Client: The target is a Chloroflexota protein containing the LigA subunit domain of the extradiol ring-cleavage dioxygenase LigAB: MGIAEIEMFLRRLITDEDWRRRLLANPHAVLAEAGLTAAERWAVLEALWDSDERGRDFLLLLRTRLALVGVPVGQLPAELFPPQGDE

The starting design is an 85-residue minibinder: LSLLELAEAVLSIEDKARRDKIADEAGFSEEFKKDVERFPKKFLKLQKEILSDGDSKKAKKKYKKYKKKRRKYAKKLLRKELARQ

Backbone model:
């Protein structure tokens, strides 16, 4: 149900720089369009704001936050998430 | 994830079955789960307010305050839990 939508959200985040900038500038407006549950939207906001403060890897934090709210992140393509040491 | 981060996550989850599952996987006691029940209503309400705010900059400021309070409470619960062991 939600996993295909999560995958599409992640691929757009990776590939569409303008959409990514919009998300950073006004996450509430972008997330209203995304078809995510409230729990999933919260996971995105938390990962975004925590990564912005530290400059840490947003996608890795997001994966963790999504897993915590019950998203089966192991079913997502592994290439969506950078390995820690692969810069 | 650290035990502190797991405690914070449990405090942020509205669904009881889901937060209980995370608490069980982390090894937290039934007393810990009872303490969490007293927290989620107050801070889940604030979490929903932050999520629905029309002004993302104001919402981020509220989030920072909320996170400090949530972390402080999570530290208290974790300290009590570790003392029980």
């Amino acid at each position: 149900m939600g996993i295909a939508e999560i995958e599409m959200f992640l691929r757009r985040l990776i590939t569409d720089e303008d959409w990514r900038r919009r998300l950073l500038a006004n996450p509430h407006a972008v997330l209203a369009e995304a078809g995510l549950t409230a729990a999933e939207r919260w996971a995105v906001l938390e990962a975004l704001w925590d990564s912005d403060e530290r400059g840490r890897d947003f996608l890795l934090l997001l994966r963790t936050r999504l897993a915590l709210v019950g998203v089966p992140v192991g079913q997502l393509p592994a290439e969506l998430f950078p390995p820690q040491g692969d810069e | 994830l650290s035990l502190l981060e797991l405690a914070e996550a449990v405090l942020s989850i509205e669904d009881k079955a889901r937060r209980d599952k995370i608490a069980d996987e982390a090894g937290f006691s039934e007393e810990f789960k009872k303490d969490v029940e007293r927290f989620p209503k107050k801070f889940l309400k604030l979490q929903k307010e932050i999520l629905s705010d029309g002004d993302s900059k104001k919402a981020k400021k509220k989030y920072k305050k909320y996170k400090k309070k949530r972390r402080k409470y999570a530290k208290k619960l974790l300290r009590k839990e570790l003392a029980r062991q």

Where does it sit?

Consultant: On a mostly helical surface. The binder's third and fourth helices cover the target's Trp42 and Trp49, reaching His28 and the acidic Glu46 and Asp50, while its first two helices meet the target's Leu68. Every structure and binding change here is a computational prediction, not an observation.

Client: What does Q47A+K60R do?

Consultant: It scores about level with the starting design, which remains the parent. In helix 3, Ala47 touches the target's Trp42 as glutamine does. In helix 4, Arg60 keeps lysine's contact with the target's Trp49 and adds a salt bridge to its Asp52, without net benefit.

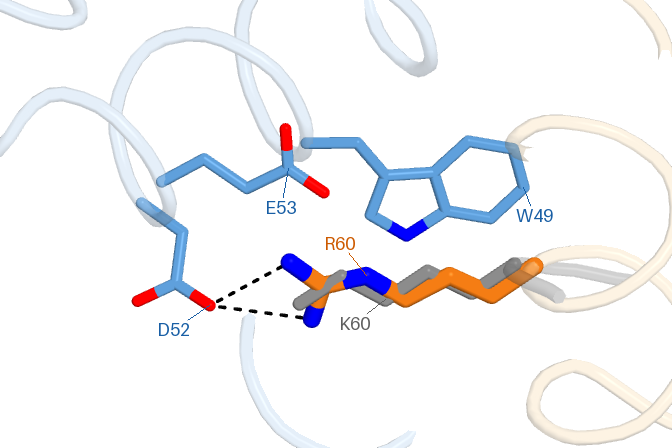
K60R near the target's Trp49, Asp52 and Glu53, with the old side chain gray, the new one orange and target residues blue. Only one of the repeated predictions is pictured each time, with dashes for its possible hydrogen bonds; only those that persist from model to model count as bonds in the text.

Client: And R18Q+D53S?

Consultant: This mutant ranks higher and becomes the parent. In helix 2, Gln18 preserves arginine's hydrogen bond to the target's Leu68 backbone and its contact with Val69. Loop residue 53 only grazes the target's His28, before and after. Two charges disappear, but no new contact explains the gain.

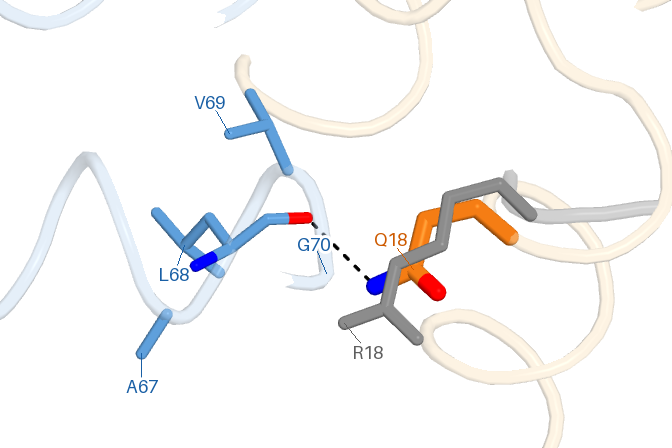
R18Q beside the target's Ala67, Leu68, Val69 and Gly70.

Client: How about E5K+S56T?

Consultant: The pair is expected to enhance affinity and is carried forward in the new parent. In helix 4, Thr56 trades serine's hydrogen bonds with the target's Asn26 and His28 for one to its Ala25 backbone, staying against Pro27. The binder's Ser52 gains a backbone hydrogen bond to His28. In helix 1, Glu5 has no steady contact, while Lys5 approaches the target's like-charged Arg65, hardly an obvious advantage. Neither substitution can be credited alone.

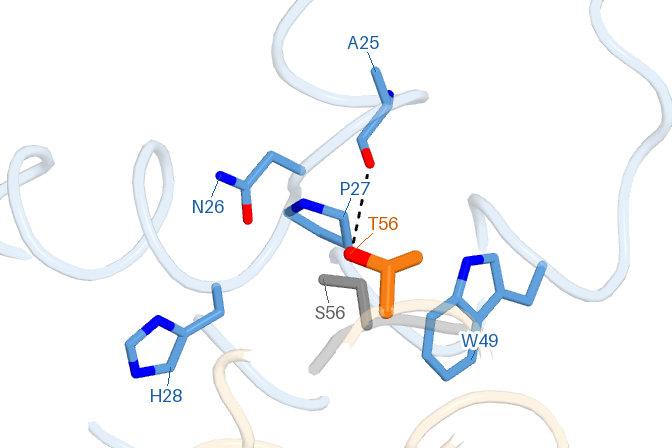
S56T with the target's Ala25, Asn26, Pro27, His28 and Trp49.

Client: What happens with I13S+A59L?

Consultant: It scores far below the parent. Serine gives up the light touch of loop residue Ile13 on the target's Leu68 and Val69. In helix 4, Ala59 skims the target's Trp49, whereas leucine presses against its His28, and the binder's Thr56 loses its hydrogen bond. The added bulk may unsettle this corner.

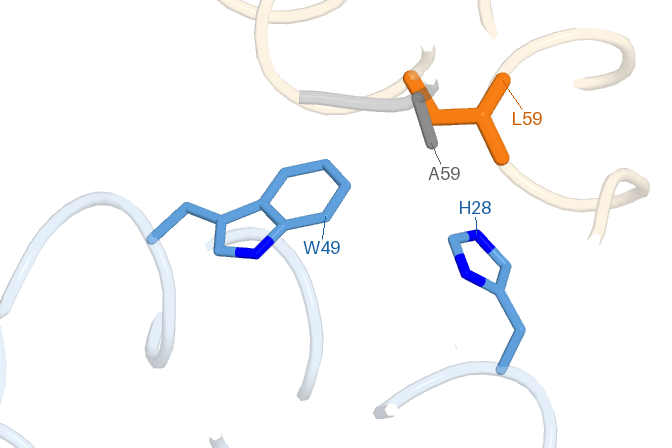
A59L near the target's His28 and Trp49.

Client: Is L1T+L51M any different?

Consultant: It is inferior by the score, though less severely. Threonine loses the contacts that terminal Leu1 makes with the target's Thr64 and Leu68. In helix 3, Met51 retains the target's Arg41 and Trp42 but misses Leu45, which leucine reaches. Both changes shed nonpolar contact, a plausible cost.

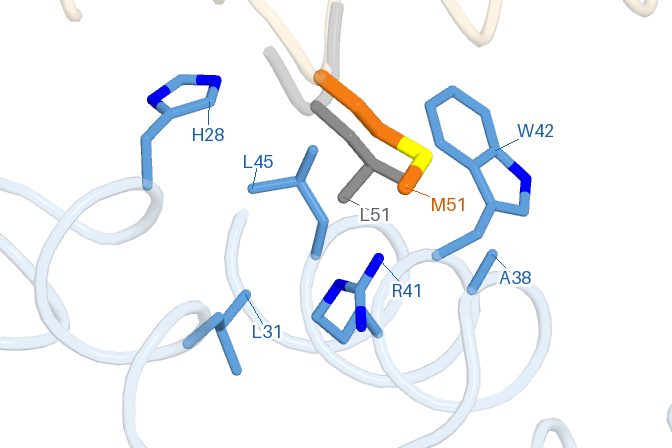
L51M among the target's His28, Ala38, Arg41, Trp42 and Leu45.

Client: What about I13Y+Y66N?

Consultant: The combination is predicted to be very harmful. Tyr13 reaches the target's Trp42 and Val69, going beyond isoleucine's light touch, but Asn66 in helix 4 loses tyrosine's contact with Trp42. The binder's Ala9 and Gln18 also stop nestling against the target's Leu68. A ring arriving from elsewhere apparently does not compensate.

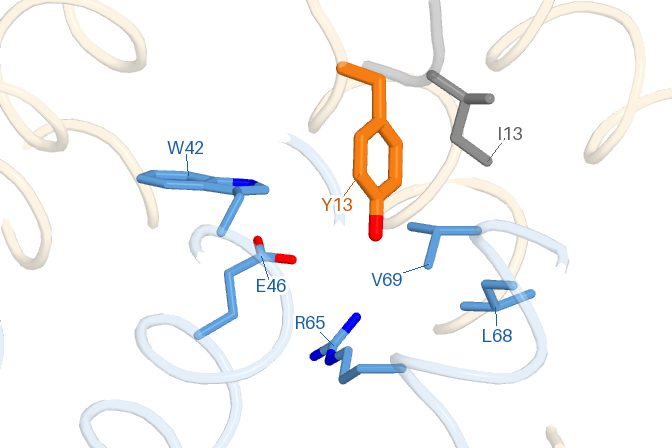
I13Y with the target's Trp42, Leu68 and Val69.

Client: And T56F+Y66F?

Consultant: That ranks lower than the parent. Phe56 touches the target's Pro27 and Trp49 but cannot make threonine's hydrogen bond to Ala25. Phe66 still lies against the target's Trp42. Each substitution removes a hydroxyl, and the lost bond at 56 is the more visible cost.

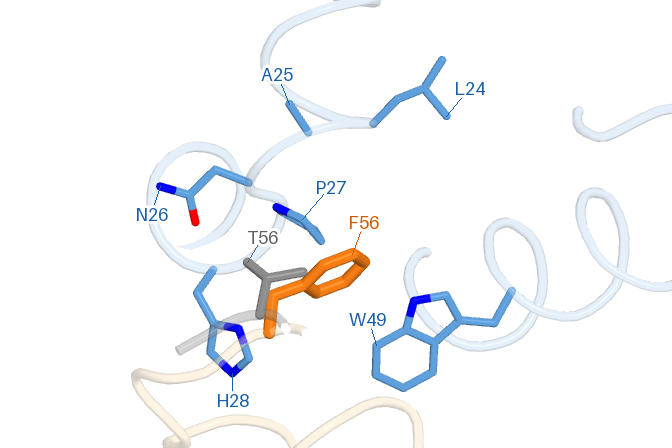
T56F beside the target's Ala25, Pro27 and Trp49.

Client: How does Q47A+Y66D fare?

Consultant: It ranks far lower, and the model cannot place it reliably. In the parent, both positions touch the target's Trp42. Since Q47A is tolerated alongside K60R, suspicion falls on Asp66, a short, charged replacement for a ring that covers the tryptophan.

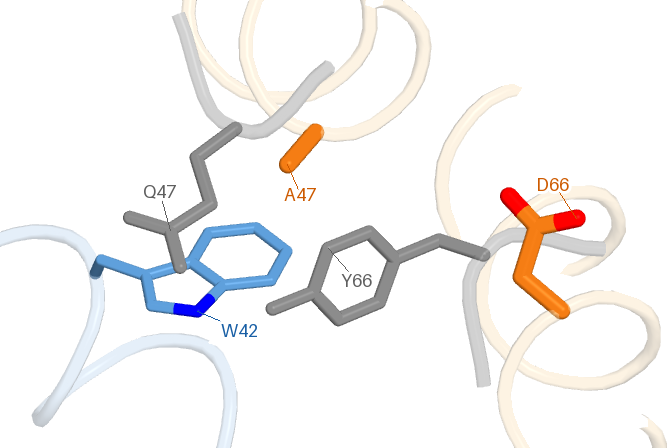
Q47A+Y66D at the target's Trp42.

Client: What comes of K67R+R70Y?

Consultant: These helix 4 substitutions are expected to reduce affinity sharply. Arg67 preserves lysine's salt bridge to the target's Asp50, but Tyr70 offers its Glu46 only a hydrogen bond where arginine forms a salt bridge. Losing a positive charge beside this acidic patch is the likelier cause.

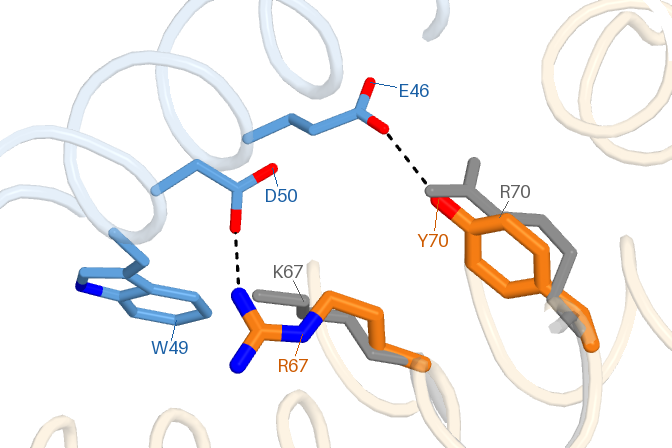
K67R+R70Y facing the target's Glu46, Trp49 and Asp50.

Client: And A59F+K60R?

Consultant: The mutant is far inferior by the score. Arg60 again rests on the target's Trp49 and pairs with its Asp52, while Phe59, for all its size, only brushes Trp49, like alanine. The binder's Arg70 and Arg71 end up near target arginines. With K60R tolerated earlier, bulk at 59 is the main suspect.

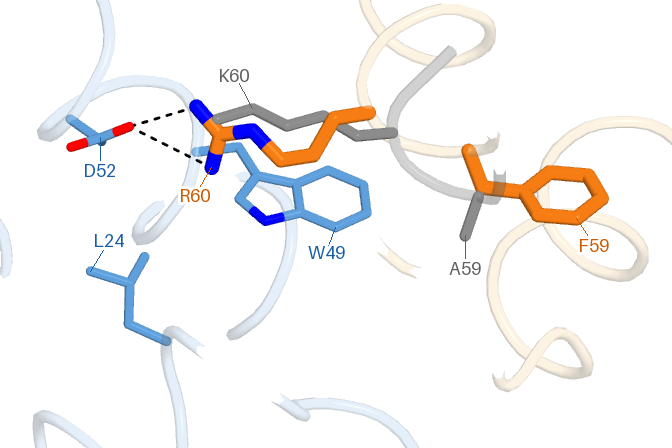
A59F+K60R near the target's Leu24, Trp49 and Asp52.

Client: What does L6Q+K60F give?

Consultant: It scores below the parent. In helix 1, Gln6 loses leucine's faint contact with the target's Leu68. Phe60 keeps contact with the target's Trp49 but lacks lysine's positive charge, which may suit an aromatic face with acidic neighbours. The binder's Leu1 and Leu51 also lose some contact.

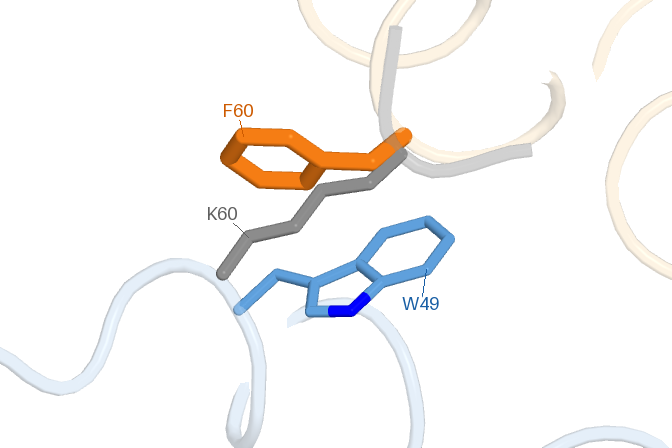
K60F against the target's Trp49.

Client: How about L6A+I50V?

Consultant: Trimming both is predicted to be harmful. Ala6 makes no steady target contact, and Val50 in helix 3 still touches the target's Trp42 and Trp49, with less side chain than isoleucine. The binder's Leu1 lets go of the target's Thr64 and Leu68, suggesting a looser fit around helix 1.

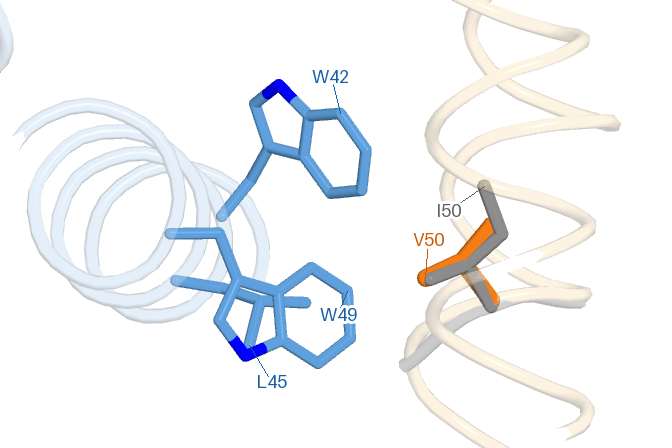
I50V with the target's Trp42, Leu45 and Trp49.

Client: And Q18N+A59Y?

Consultant: This pair ranks far lower, with no dependable binding arrangement. The parent's Gln18 hydrogen-bonds to the backbone of the target's Ala67 and Leu68, and the shorter asparagine might fall short. Tyr59 is also another large replacement for the alanine near the target's Trp49. Either could be responsible.

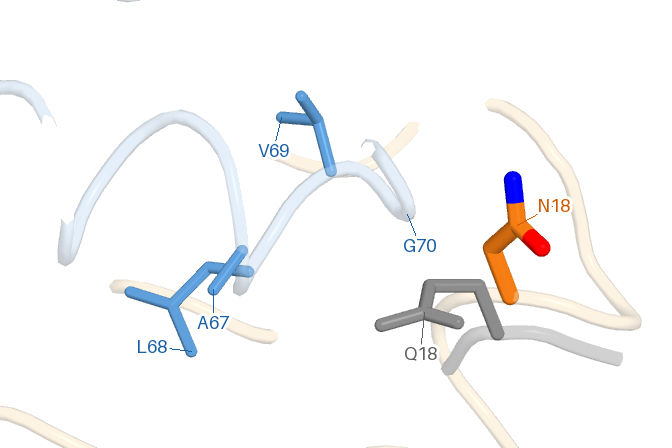
Q18N, laid onto the parent's pose, beside the target's Ala67, Leu68, Val69 and Gly70.

Client: What happens with L6E+Y66S?

Consultant: The model expects it to reduce affinity greatly. Glu6 loses leucine's slight contact with the target's Leu68, and Ser66 leaves its Trp42. As with asparagine and aspartate, a small polar residue at 66 accompanies a large drop, which suggests the ring matters.

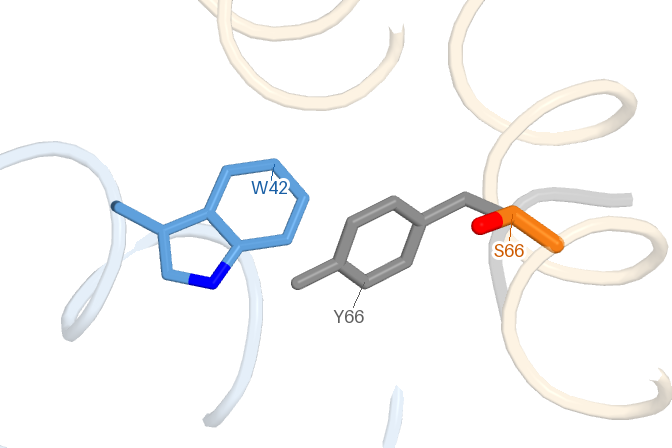
Y66S near the target's Trp42.

Client: What about L6F+Q47L?

Consultant: It scores far below the parent. Phe6 makes fuller contact with the target's Leu68, and Leu47 touches its Trp42 as glutamine does. However, the binder's Gln18 loses its snug fit with the target's Leu68 and Gly70, and its Leu51 leaves the target's Leu45. Added hydrophobic surface may be displacing existing contacts.

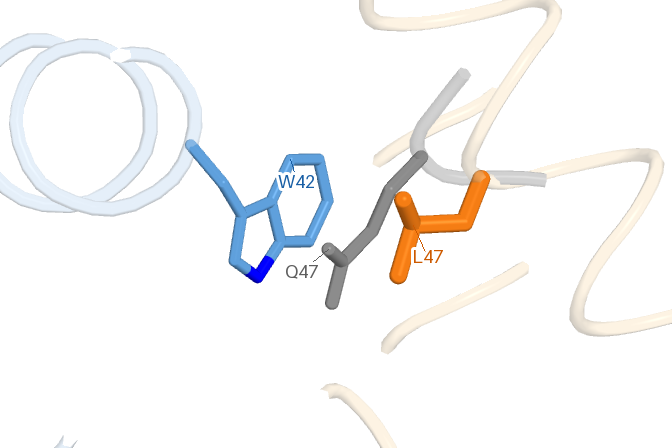
Q47L beside the target's Trp42.

Client: And Y63R+Y66W?

Consultant: It is greatly inferior by the score, and its placement is too uncertain to read contacts. The parent's Tyr63, in helix 4, lies against the target's Trp42, Glu46 and Trp49 and hydrogen-bonds to Asp50. Arginine may not reproduce that fit despite its complementary charge, and Trp66 may be too large beside Trp42.

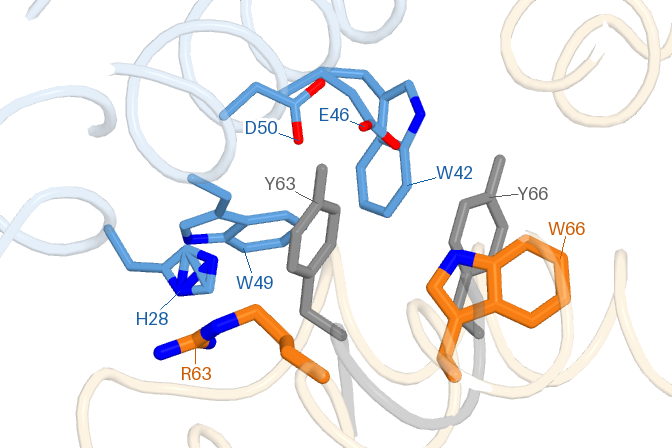
Y63R+Y66W with the target's Trp42, Glu46, Trp49 and Asp50.

Client: How does Y63Q+K67L do?

Consultant: It is predicted to be strongly harmful, and the binder shifts position. Gln63 hydrogen-bonds to the target's His28 and Trp49, abandoning Trp42, Glu46 and Asp50. Leu67 touches Trp49 instead of forming lysine's salt bridge to Asp50. The binder's Lys5 now pairs with that aspartate, but the new arrangement seems a poor exchange.

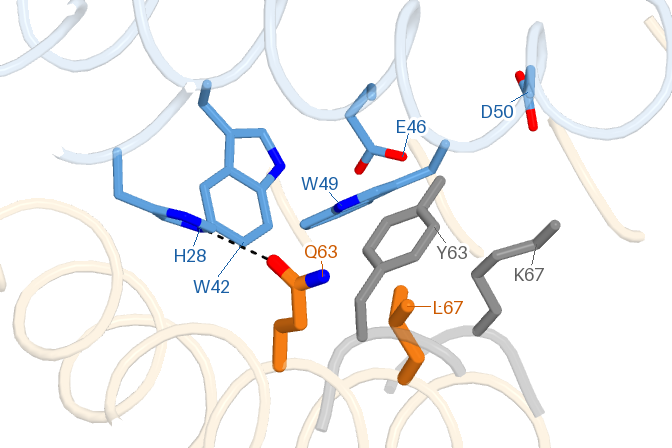
Y63Q+K67L near the target's His28, Trp42, Trp49 and Asp50.

Client: What about I50Y+Y63F?

Consultant: The mutant ranks far lower, and the model settles on no trustworthy complex. Phe63 lacks the hydroxyl that bonds to the target's Asp50, while Tyr50 may crowd the space isoleucine fills by the target's Trp42 and Trp49. Their effects cannot be separated.

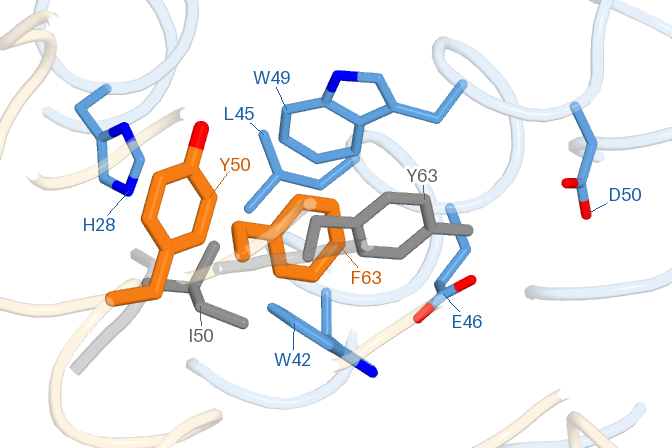
I50Y+Y63F among the target's Trp42, Leu45, Trp49 and Asp50.

Client: And A9V+K60A?

Consultant: That scores far below the parent. In helix 1, Val9 touches the target's Leu68 as alanine does, but the binder's Leu1 loses that contact. Ala60 hardly reaches the target's Trp49, which lysine's long chain lies against. Uncovering the tryptophan could explain the drop, as could crowding by valine.

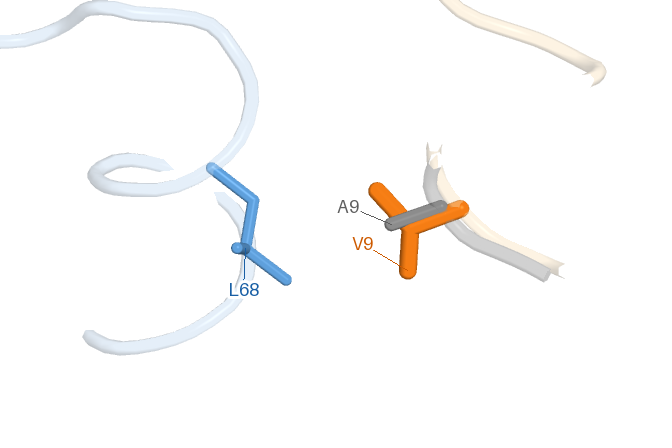
A9V next to the target's Leu68.

Client: Which design comes out best overall?

Consultant: The one carrying E5K+R18Q+D53S+S56T, which ranks far higher than the starting design and has a confidently predicted interface: LSLLKLAEAVLSIEDKAQRDKIADEAGFSEEFKKDVERFPKKFLKLQKEILSSGDTKKAKKKYKKYKKKRRKYAKKLLRKELARQ

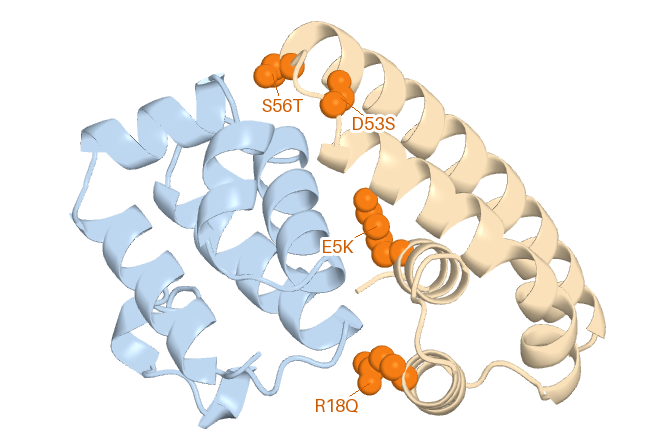
The final complex, with the target pale blue, the binder pale orange and side chains that differ from the start as orange spheres.

Client: So what does this target want from a binder?

Consultant: The predictions favor close cover for the target's Trp42 and Trp49. On the binder, that means branched hydrophobic Ile50 and Leu51, a ring at 66, a long positive side chain at 60, and Tyr63 spanning both tryptophans while bonding to the target's Asp50. The target's acidic Asp50 and Glu46 are matched by the binder's Lys67 and Arg70.

At the edges, they favor the binder's Leu1, Ala9 and Ile22 around the target's Leu68, with Gln18 bonding to the backbone there, and the binder's small, polar Thr56 beside the target's Ala25 and Pro27.

Because substitutions come in pairs, individual preferences remain inferences. The predictions argue against bulk at binder position 59, small polar residues at 66, losing the charge at 70, and replacing Tyr63 or Leu6. They also caution against adding a contact at the expense of those already in place.